# Nanobody replacements against 50S ribosomal protein L24

The target is archaeal 50S ribosomal protein L24.

Target sequence: MRRRKDGRGLPISPPSSSEEGWILKFGSPLSEDLRAKFKRRSVRPTVGDSVRIVRGEFRNIEGKVTKVLPKKGKVNVEGVTREKIKGGTAPAPIDASKVVVTAFNLEDKLRKRKLEGQ

Starting nanobody, numbered sequentially: DVQLVESGGGLVQPGGSLRLSCAASGFTFSEYSMGWFRQAPGKEREFIGAIQWDGGQTYYAISERGRFTISRDNSKNTLYLQMNSLRPEDTAVYYCAANSDPDYLSYFPHRYGYWGQGTLVTVSS

Predicted structure:
């Protein structure tokens, strides 16, 4: 193919601004239901989105995105942490490509309009 | 018929501990992932944690990490919640729930197809 994995990869001709350029490499595939409803294969995740981790040691966990790390291409998910060598716990950031978005946070009206209208 | 029956609720003092049980029947318990939720009066149902079919992986809400422990005994078709260092804010009806995907650990109530009727936990001096 031609085929894009589970919504990885982006539509032809993304916006060209430098900030949007970073964002274009930062995407997560959509669940089958969301792909059908919104006619998209992937999305830039935002805080509050519901995601399922599909690869790695946290595979099969579904939770809310608590933080987005665009420069690293990663997200933090509620309750997904590792123990530090010196004790305590820290978030375990997950590659955006390793999570599937299962529901959107639509509180941001600009994002809502873009996802529903476009 | 599928049944999930929670037990072990009751009145406990702040700082105390309580162990809840969830007895399952009417389905093959060892093929399901399980979750614990709670609902305080006037609030929405809140995720506590979830456990895979074999107990190999657990997932907890951040707020409950370290105080609550989920376990299961597939030979007894029973799910457990050990609650330590209880606080008045833990007062709620506690529910167990079953998800037909044995590995899927979900924060979200709509992923769980079977629910118990709940057991009341009251934390008060």
């Amino acid at each position: 193919m031609r085929r894009r994995k589970d919504g990885r990869g982006l539509p032809i001709s993304p916006p060209s601004s430098s900030e949007e350029g970073w964002i274009l490499k930062f995407g997560s595939p959509l669940s089958e239901d969301l792909r059908a409803k919104f006619k998209r294969r992937s999305v830039r995740p935002t805080v509050g989105d519901s995601v399922r981790i599909v690869r790695g040691e946290f595979r099969n966990i579904e939770g809310k995105v608590t933080k987005v790390l665009p420069k690293k291409g990663k997200v933090n998910v509620e309750g997904v942490t590792r123990e530090k060598i010196k004790g305590g716990t820290a978030p375990a950031p997950i590659d955006a490509s390793k999570v599937v978005v299962t529901a959107f946070n639509l509180e941001d009206k600009l994002r809502k309009r873009k996802l529903e209208g476009q | 018929d599928v049944q999930l029956v929670e037990s072990g609720g009751g009145l406990v003092q702040p700082g105390g501990s309580l162990r809840l049980s969830c007895a399952a029947s009417g389905f093959t318990f060892s093929e399901y992932s399980m979750g614990w939720f709670r609902q305080a009066p006037g609030k929405e149902r809140e995720f506590i944690g979830a456990i895979q079919w074999d107990g190999g992986q657990t997932y907890y809400a951040i707020s409950e990490r370290g105080r609550f422990t989920i376990s299961r005994d597939n030979s007894k078709n029973t799910l457990y919640l050990q609650m330590n260092s209880l606080r008045p804010e833990d007062t709620a009806v506690y529910y167990c729930a079953a998800n037909s995907d044995p590995d899927y650990l979900s924060y979200f109530p709509h992923r769980y197809g079977y629910w118990g009727q709940g057991t009341l936990v009251t934390v008060s001096s």

All structures and binding effects described here are computed predictions rather than measurements.

## Trial 1: Tyr59Asn

Q: How does Tyr59Asn, in the binder's CDR2, compare with the start?

A: Predicted affinity decreases sharply. Tyr59 rests against target Ile61 and Gly79 and hydrogen-bonds to the target backbone at Glu78, whereas the variant has no reliable binding position. Asparagine is probably too short to do both jobs. The start remains the running best.

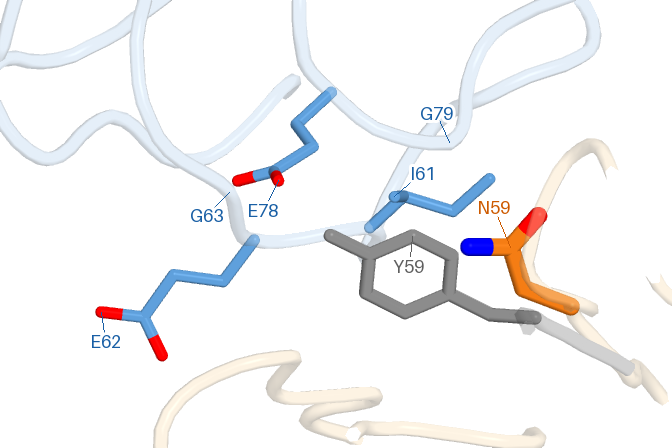
Tyr59Asn near target Ile61, Glu78 and Gly79, with the old side chain gray, the new one orange and target residues blue. Only one of the repeated predictions is pictured each time, with dashes for its possible hydrogen bonds; the text goes by what most predictions agree on, which may be fewer bonds.

## Trial 2: Arg111Ser

Q: What does Arg111Ser do in CDR3?

A: It is strongly disfavored by the calculation and is dropped. Arg111 forms a salt bridge with Glu62, on a target strand. Serine has neither the charge nor the reach for this, which may explain why the variant cannot be placed with confidence.

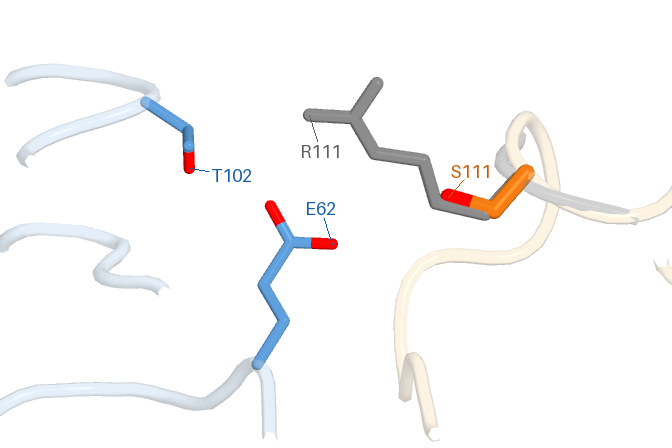
Arg111Ser, overlaid on the earlier pose, with target Glu62 and Thr102.

## Trial 3: Tyr59Asn and Phe108Asn

Q: What happens when Tyr59Asn is paired with Phe108Asn in CDR3?

A: The pair comes out behind the start in the prediction and is not kept. Asn59 still meets target Ile61 but loses tyrosine's other contacts. Phe108 covers target Ser50, Glu62, Gly63 and Lys64, while Asn108 only grazes Glu62. Binder Tyr107 also rearranges, losing its backbone bond to target Glu62 and gaining a hydrogen bond to Ser50. The contacts do not explain why the setback is smaller than with Tyr59Asn alone.

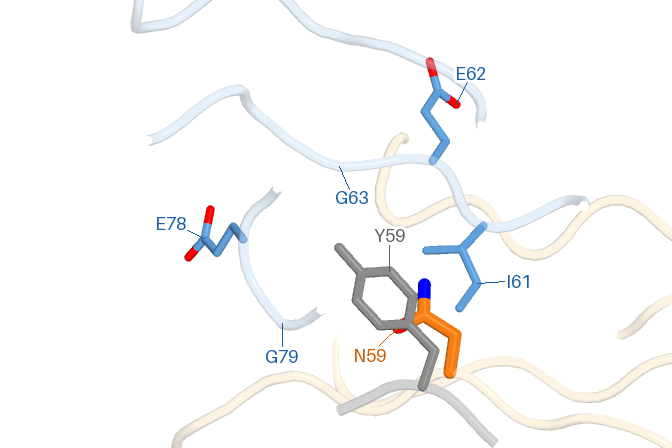
Tyr59Asn with target Ile61, Glu62, Gly63, Glu78 and Gly79.

## Trial 4: Ser106Asp

Q: How does the CDR3 replacement Ser106Asp fare?

A: The modelled interface deteriorates badly, so serine stays. Its hydroxyl hydrogen-bonds to target Glu62. Aspartate would put one negative charge beside another, a plausible reason why no convincing complex emerges.

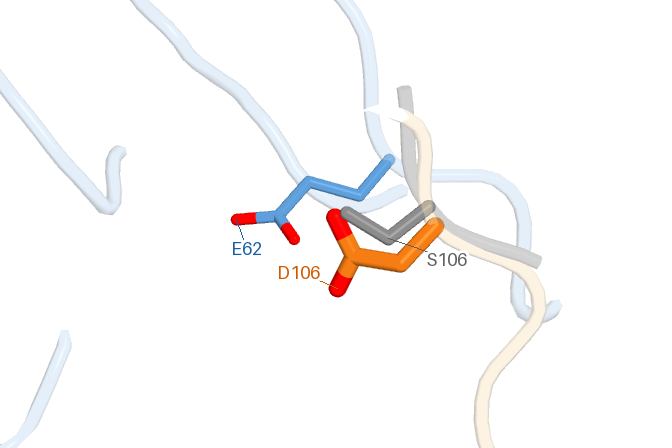
Ser106Asp, overlaid on the earlier pose, with target Glu62.

## Trial 5: Tyr59Leu

Q: What is the effect of Tyr59Leu in CDR2?

A: Predicted affinity decreases steeply, and the running best is unchanged. The variant's placement is uncertain. Leucine is hydrophobic but cannot reproduce tyrosine's hydrogen bond to target Glu78. Together with the asparagine result, this suggests that the site suits a long ring with a polar tip.

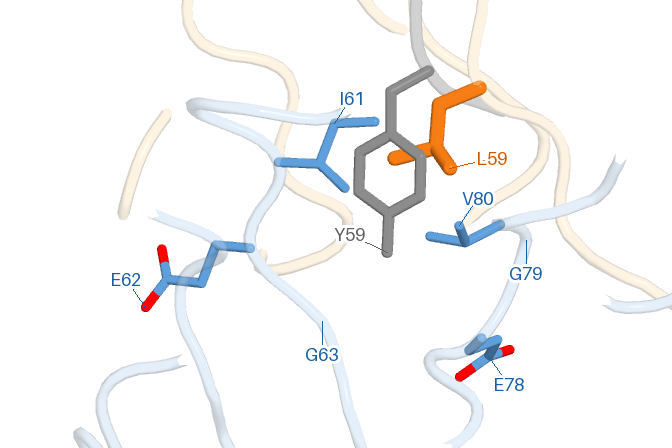
Tyr59Leu with target Ile61, Glu78, Gly79 and Val80.

## Trial 6: Arg111Ile

Q: Where does Arg111Ile, in CDR3, leave the design?

A: It comes out far behind in the prediction and is discarded. Isoleucine cannot form the salt bridge to target Glu62, and no dependable pose results. Since serine also fares poorly, arginine's charge and length probably matter.

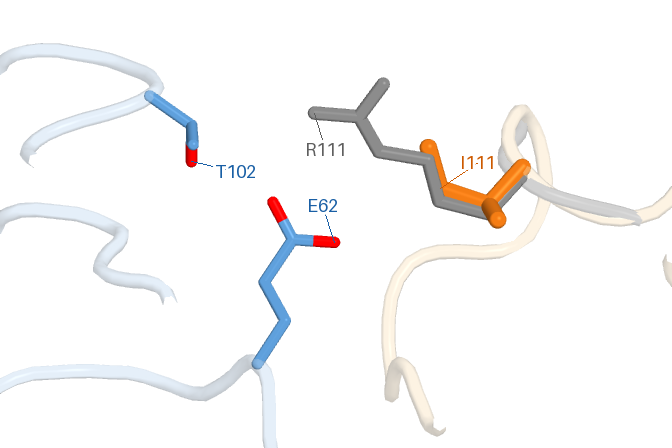
Arg111Ile, overlaid on the earlier pose, with target Glu62 and Thr102.

## Trial 7: Tyr104Gln and Ser106Asp

Q: What follows from combining Tyr104Gln and Ser106Asp in CDR3?

A: The calculation disfavors the pair, and the start remains the running best. Originally, both binder residues hydrogen-bond to target Glu62, and Tyr104 also lies against target Arg52. The variant sits differently, with Gln104 against target Ile23 and Asp106 brushing target Gly21. It therefore says little about how glutamine would suit the original site.

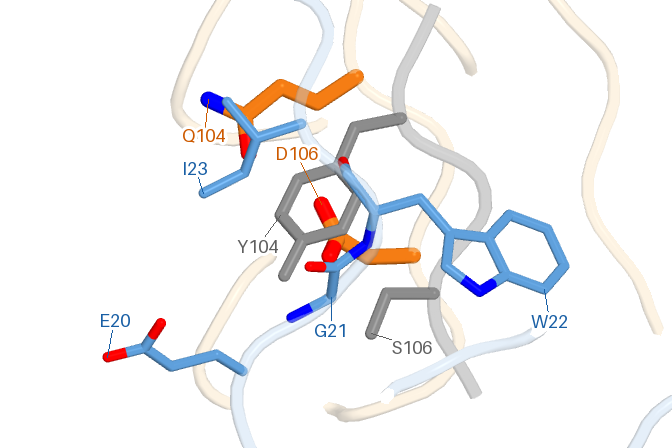
Tyr104Gln and Ser106Asp with target Glu20, Gly21, Trp22 and Ile23, the old binder overlaid on the variant's pose.

## Trial 8: Tyr104Gly

Q: How does Tyr104Gly, in CDR3, affect the design?

A: Predicted affinity increases, and this variant becomes the running best. Tyrosine's packing against target Arg52 and Glu62 disappears, as does its hydrogen bond to Glu62; glycine only skims target Arg52 and Asn60. Meanwhile, binder Arg111 adds close packing to its salt bridge with target Glu62. Removing the ring may relieve crowding there, or glycine's flexibility may let the loop settle.

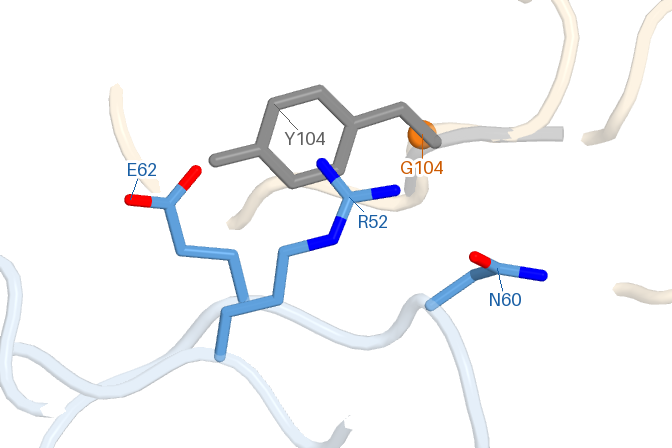
Tyr104Gly with target Arg52, Asn60 and Glu62.

## Trial 9: Leu105Ile and Arg111Pro

Q: With Gly104 in place, what do Leu105Ile and Arg111Pro do in CDR3?

A: The modelled interface deteriorates severely, and neither is kept. Leu105 pairs its backbone with those of target Asn60 and Glu62 and leans on Ile61, while Arg111 holds its salt bridge. The variant has no trustworthy pose. Proline removes the charge, and both new residues could distort the loop, but their effects cannot be separated.

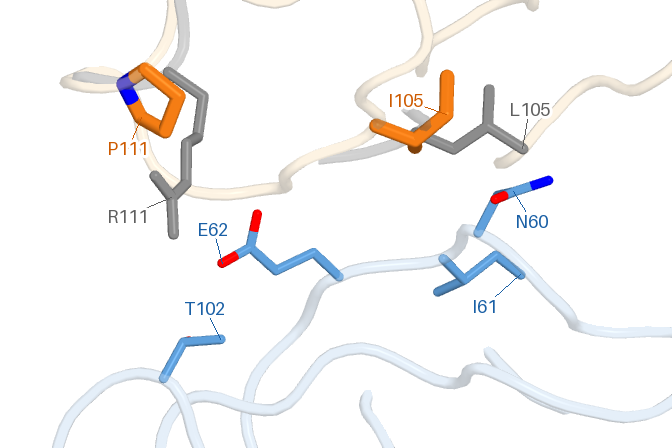
Leu105Ile and Arg111Pro, overlaid on the earlier pose, with target Asn60, Ile61, Glu62 and Thr102.

## Trial 10: Gln57Tyr and Asp103Thr

Q: How do Gln57Tyr in CDR2 and Asp103Thr in CDR3 fare together?

A: They fall far behind the running best in the prediction and are dropped. Binder Gln57 hydrogen-bonds to the target's loop backbone at Glu57 and Arg59, and Asp103 lightly touches target Arg52 and Asn60. The variant cannot be positioned reliably. A bulky ring may fit poorly where the amide sits, though either replacement could be responsible.

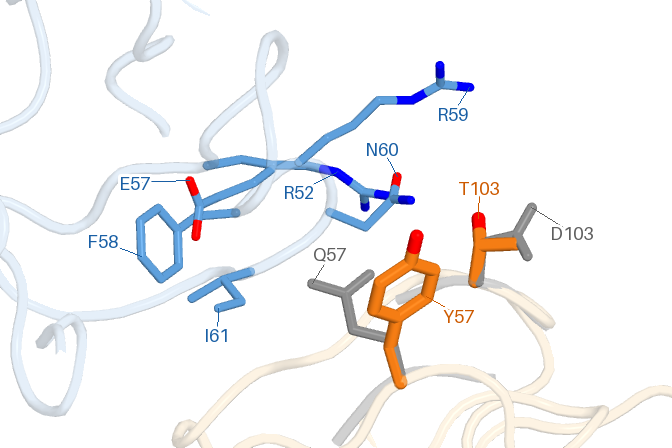
Gln57Tyr and Asp103Thr, overlaid on the earlier pose, with target Arg52, Glu57, Arg59 and Asn60.

## Trial 11: Glu31Arg and Gln52Asn

Q: What comes of Glu31Arg in CDR1 with Gln52Asn in CDR2?

A: The pair is favored by the calculation, and both join the running best. Binder position 31 has no lasting target contact before or after, and Asn52 gives up glutamine's faint touch on target Asn60. Elsewhere, binder Asp103 settles against Asn60, while binder Gln57 loses its bond to target Glu57. These contacts offer no clear explanation, and neither replacement can be credited alone.

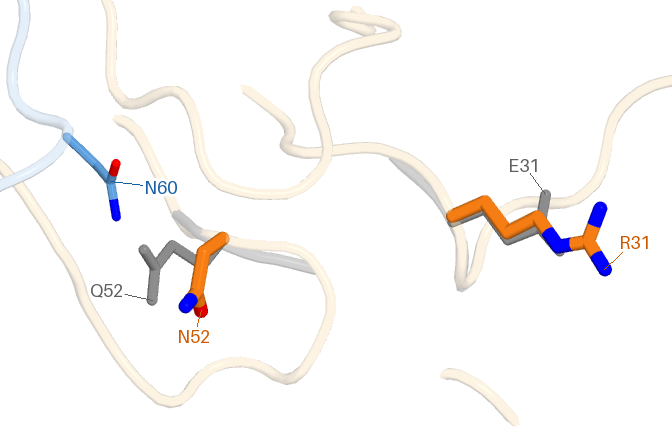
Gln52Asn and Glu31Arg with target Asn60.

## Trial 12: Tyr59Met and Ser106Lys

Q: What is the result of Tyr59Met in CDR2 plus Ser106Lys in CDR3?

A: There is a large decrease in predicted affinity, so the running best stands. The replacements remove the ring that meets target Ile61 and Gly79 and the hydroxyls that bond to target Glu78 and Glu62. No well-defined complex is predicted. Lysine could in principle pair with Glu62, but its own effect is unknown here.

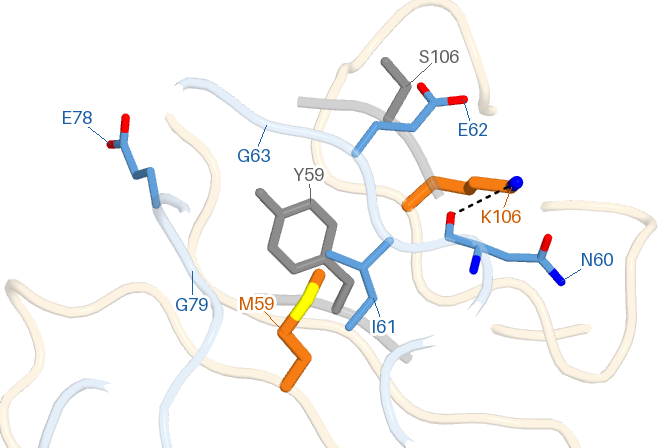
Tyr59Met and Ser106Lys with target Ile61, Glu62, Glu78 and Gly79.

## Trial 13: Phe108Arg

Q: How does the design respond to Phe108Arg in CDR3?

A: The modelled interface improves, and Arg108 is carried forward. Phenylalanine lies across target Ser50, Glu62, Gly63 and Lys64. Arginine stays against Glu62, forms a salt bridge with it and hydrogen-bonds to target Thr102, so it probably matches this polar surface better. Among other shifts, binder Tyr107 gains a hydrogen bond to target Ser50, while framework Arg65 loses its bonds to target Gly79 and Thr81.

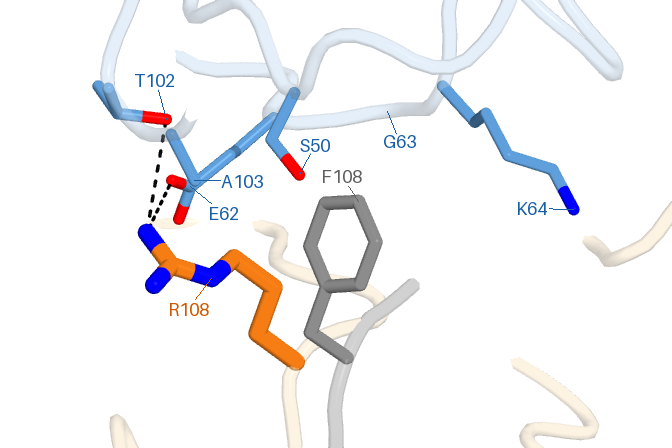
Phe108Arg with target Ser50, Glu62, Lys64 and Thr102.

## Trial 14: Tyr107Gln

Q: What does the neighboring CDR3 replacement, Tyr107Gln, do?

A: The calculation strongly disfavors it, and tyrosine stays. Tyr107 spreads over target Ser50, Glu62, Gly63 and Lys64, hydrogen-bonds to Ser50 and pairs backbones with Glu62. With glutamine, the binding position becomes uncertain. The backbone bond remains chemically possible, so the ring's broad packing is the likelier loss.

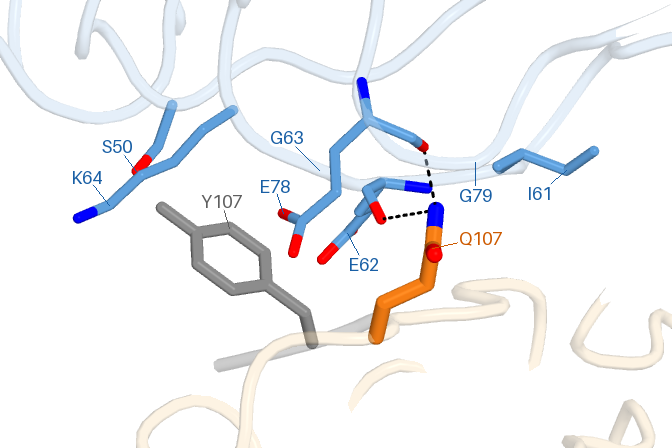
Tyr107Gln with target Ser50, Glu62, Gly63 and Lys64.

## Trial 15: Asp103Arg and Arg108Phe

Q: How do Asp103Arg and Arg108Phe, both in CDR3, compare with the running best?

A: Predicted affinity decreases, and neither is retained. Arg103 rests against target Asn60, as aspartate does. Phe108 recovers its earlier packing but forfeits the salt bridge to target Glu62 and the hydrogen bond to Thr102. Trial 13 suggests that this reversal contributes to the loss; the effect of Arg103 is not isolated.

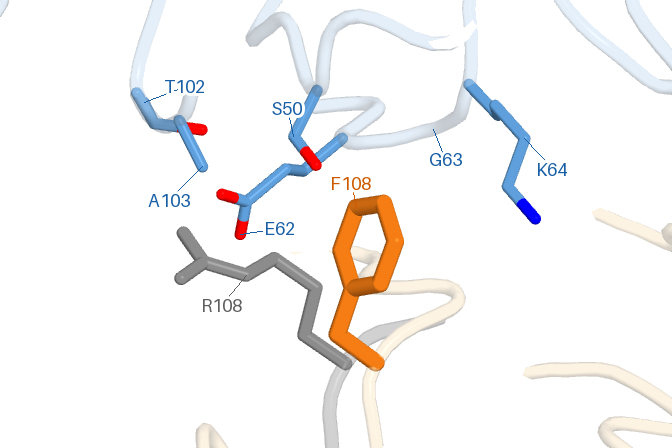
Arg108Phe with target Ser50, Glu62, Lys64 and Thr102.

## The overall best design

The design from trial 13 carries Glu31Arg, Gln52Asn, Tyr104Gly and Phe108Arg, and comes out far ahead of the start in the prediction.

Final sequence: DVQLVESGGGLVQPGGSLRLSCAASGFTFSRYSMGWFRQAPGKEREFIGAINWDGGQTYYAISERGRFTISRDNSKNTLYLQMNSLRPEDTAVYYCAANSDPDGLSYRPHRYGYWGQGTLVTVSS

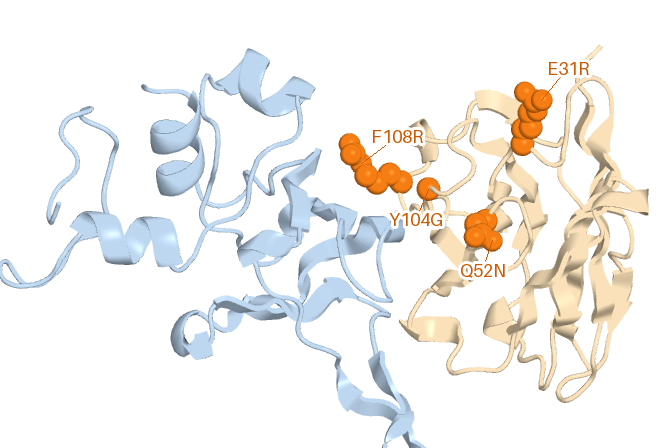
The whole final complex, with the target pale blue, the binder pale orange and side chains that differ from the start as orange spheres.

## What this target wants from a binder

The predictions favor a CDR3 that pairs backbones with the target strand at Asn60 and Glu62, through binder Leu105 and Tyr107. Around target Glu62, they favor long, positive side chains at binder positions 108 and 111, a small hydroxyl at 106, and glycine over tyrosine at 104.

Tyrosine is preferred at binder positions 59 and 107, where it combines packing with hydrogen bonding. In supporting roles, binder Gln57 bonds to the backbone of target Arg59, binder Asp101 forms a salt bridge with target Arg52, and framework Ile62 rests against target Glu78.

The calculations argue against replacing either of those tyrosines with the non-aromatic residues tried, removing the charge at binder position 111, or placing an acid at 106 beside target Glu62.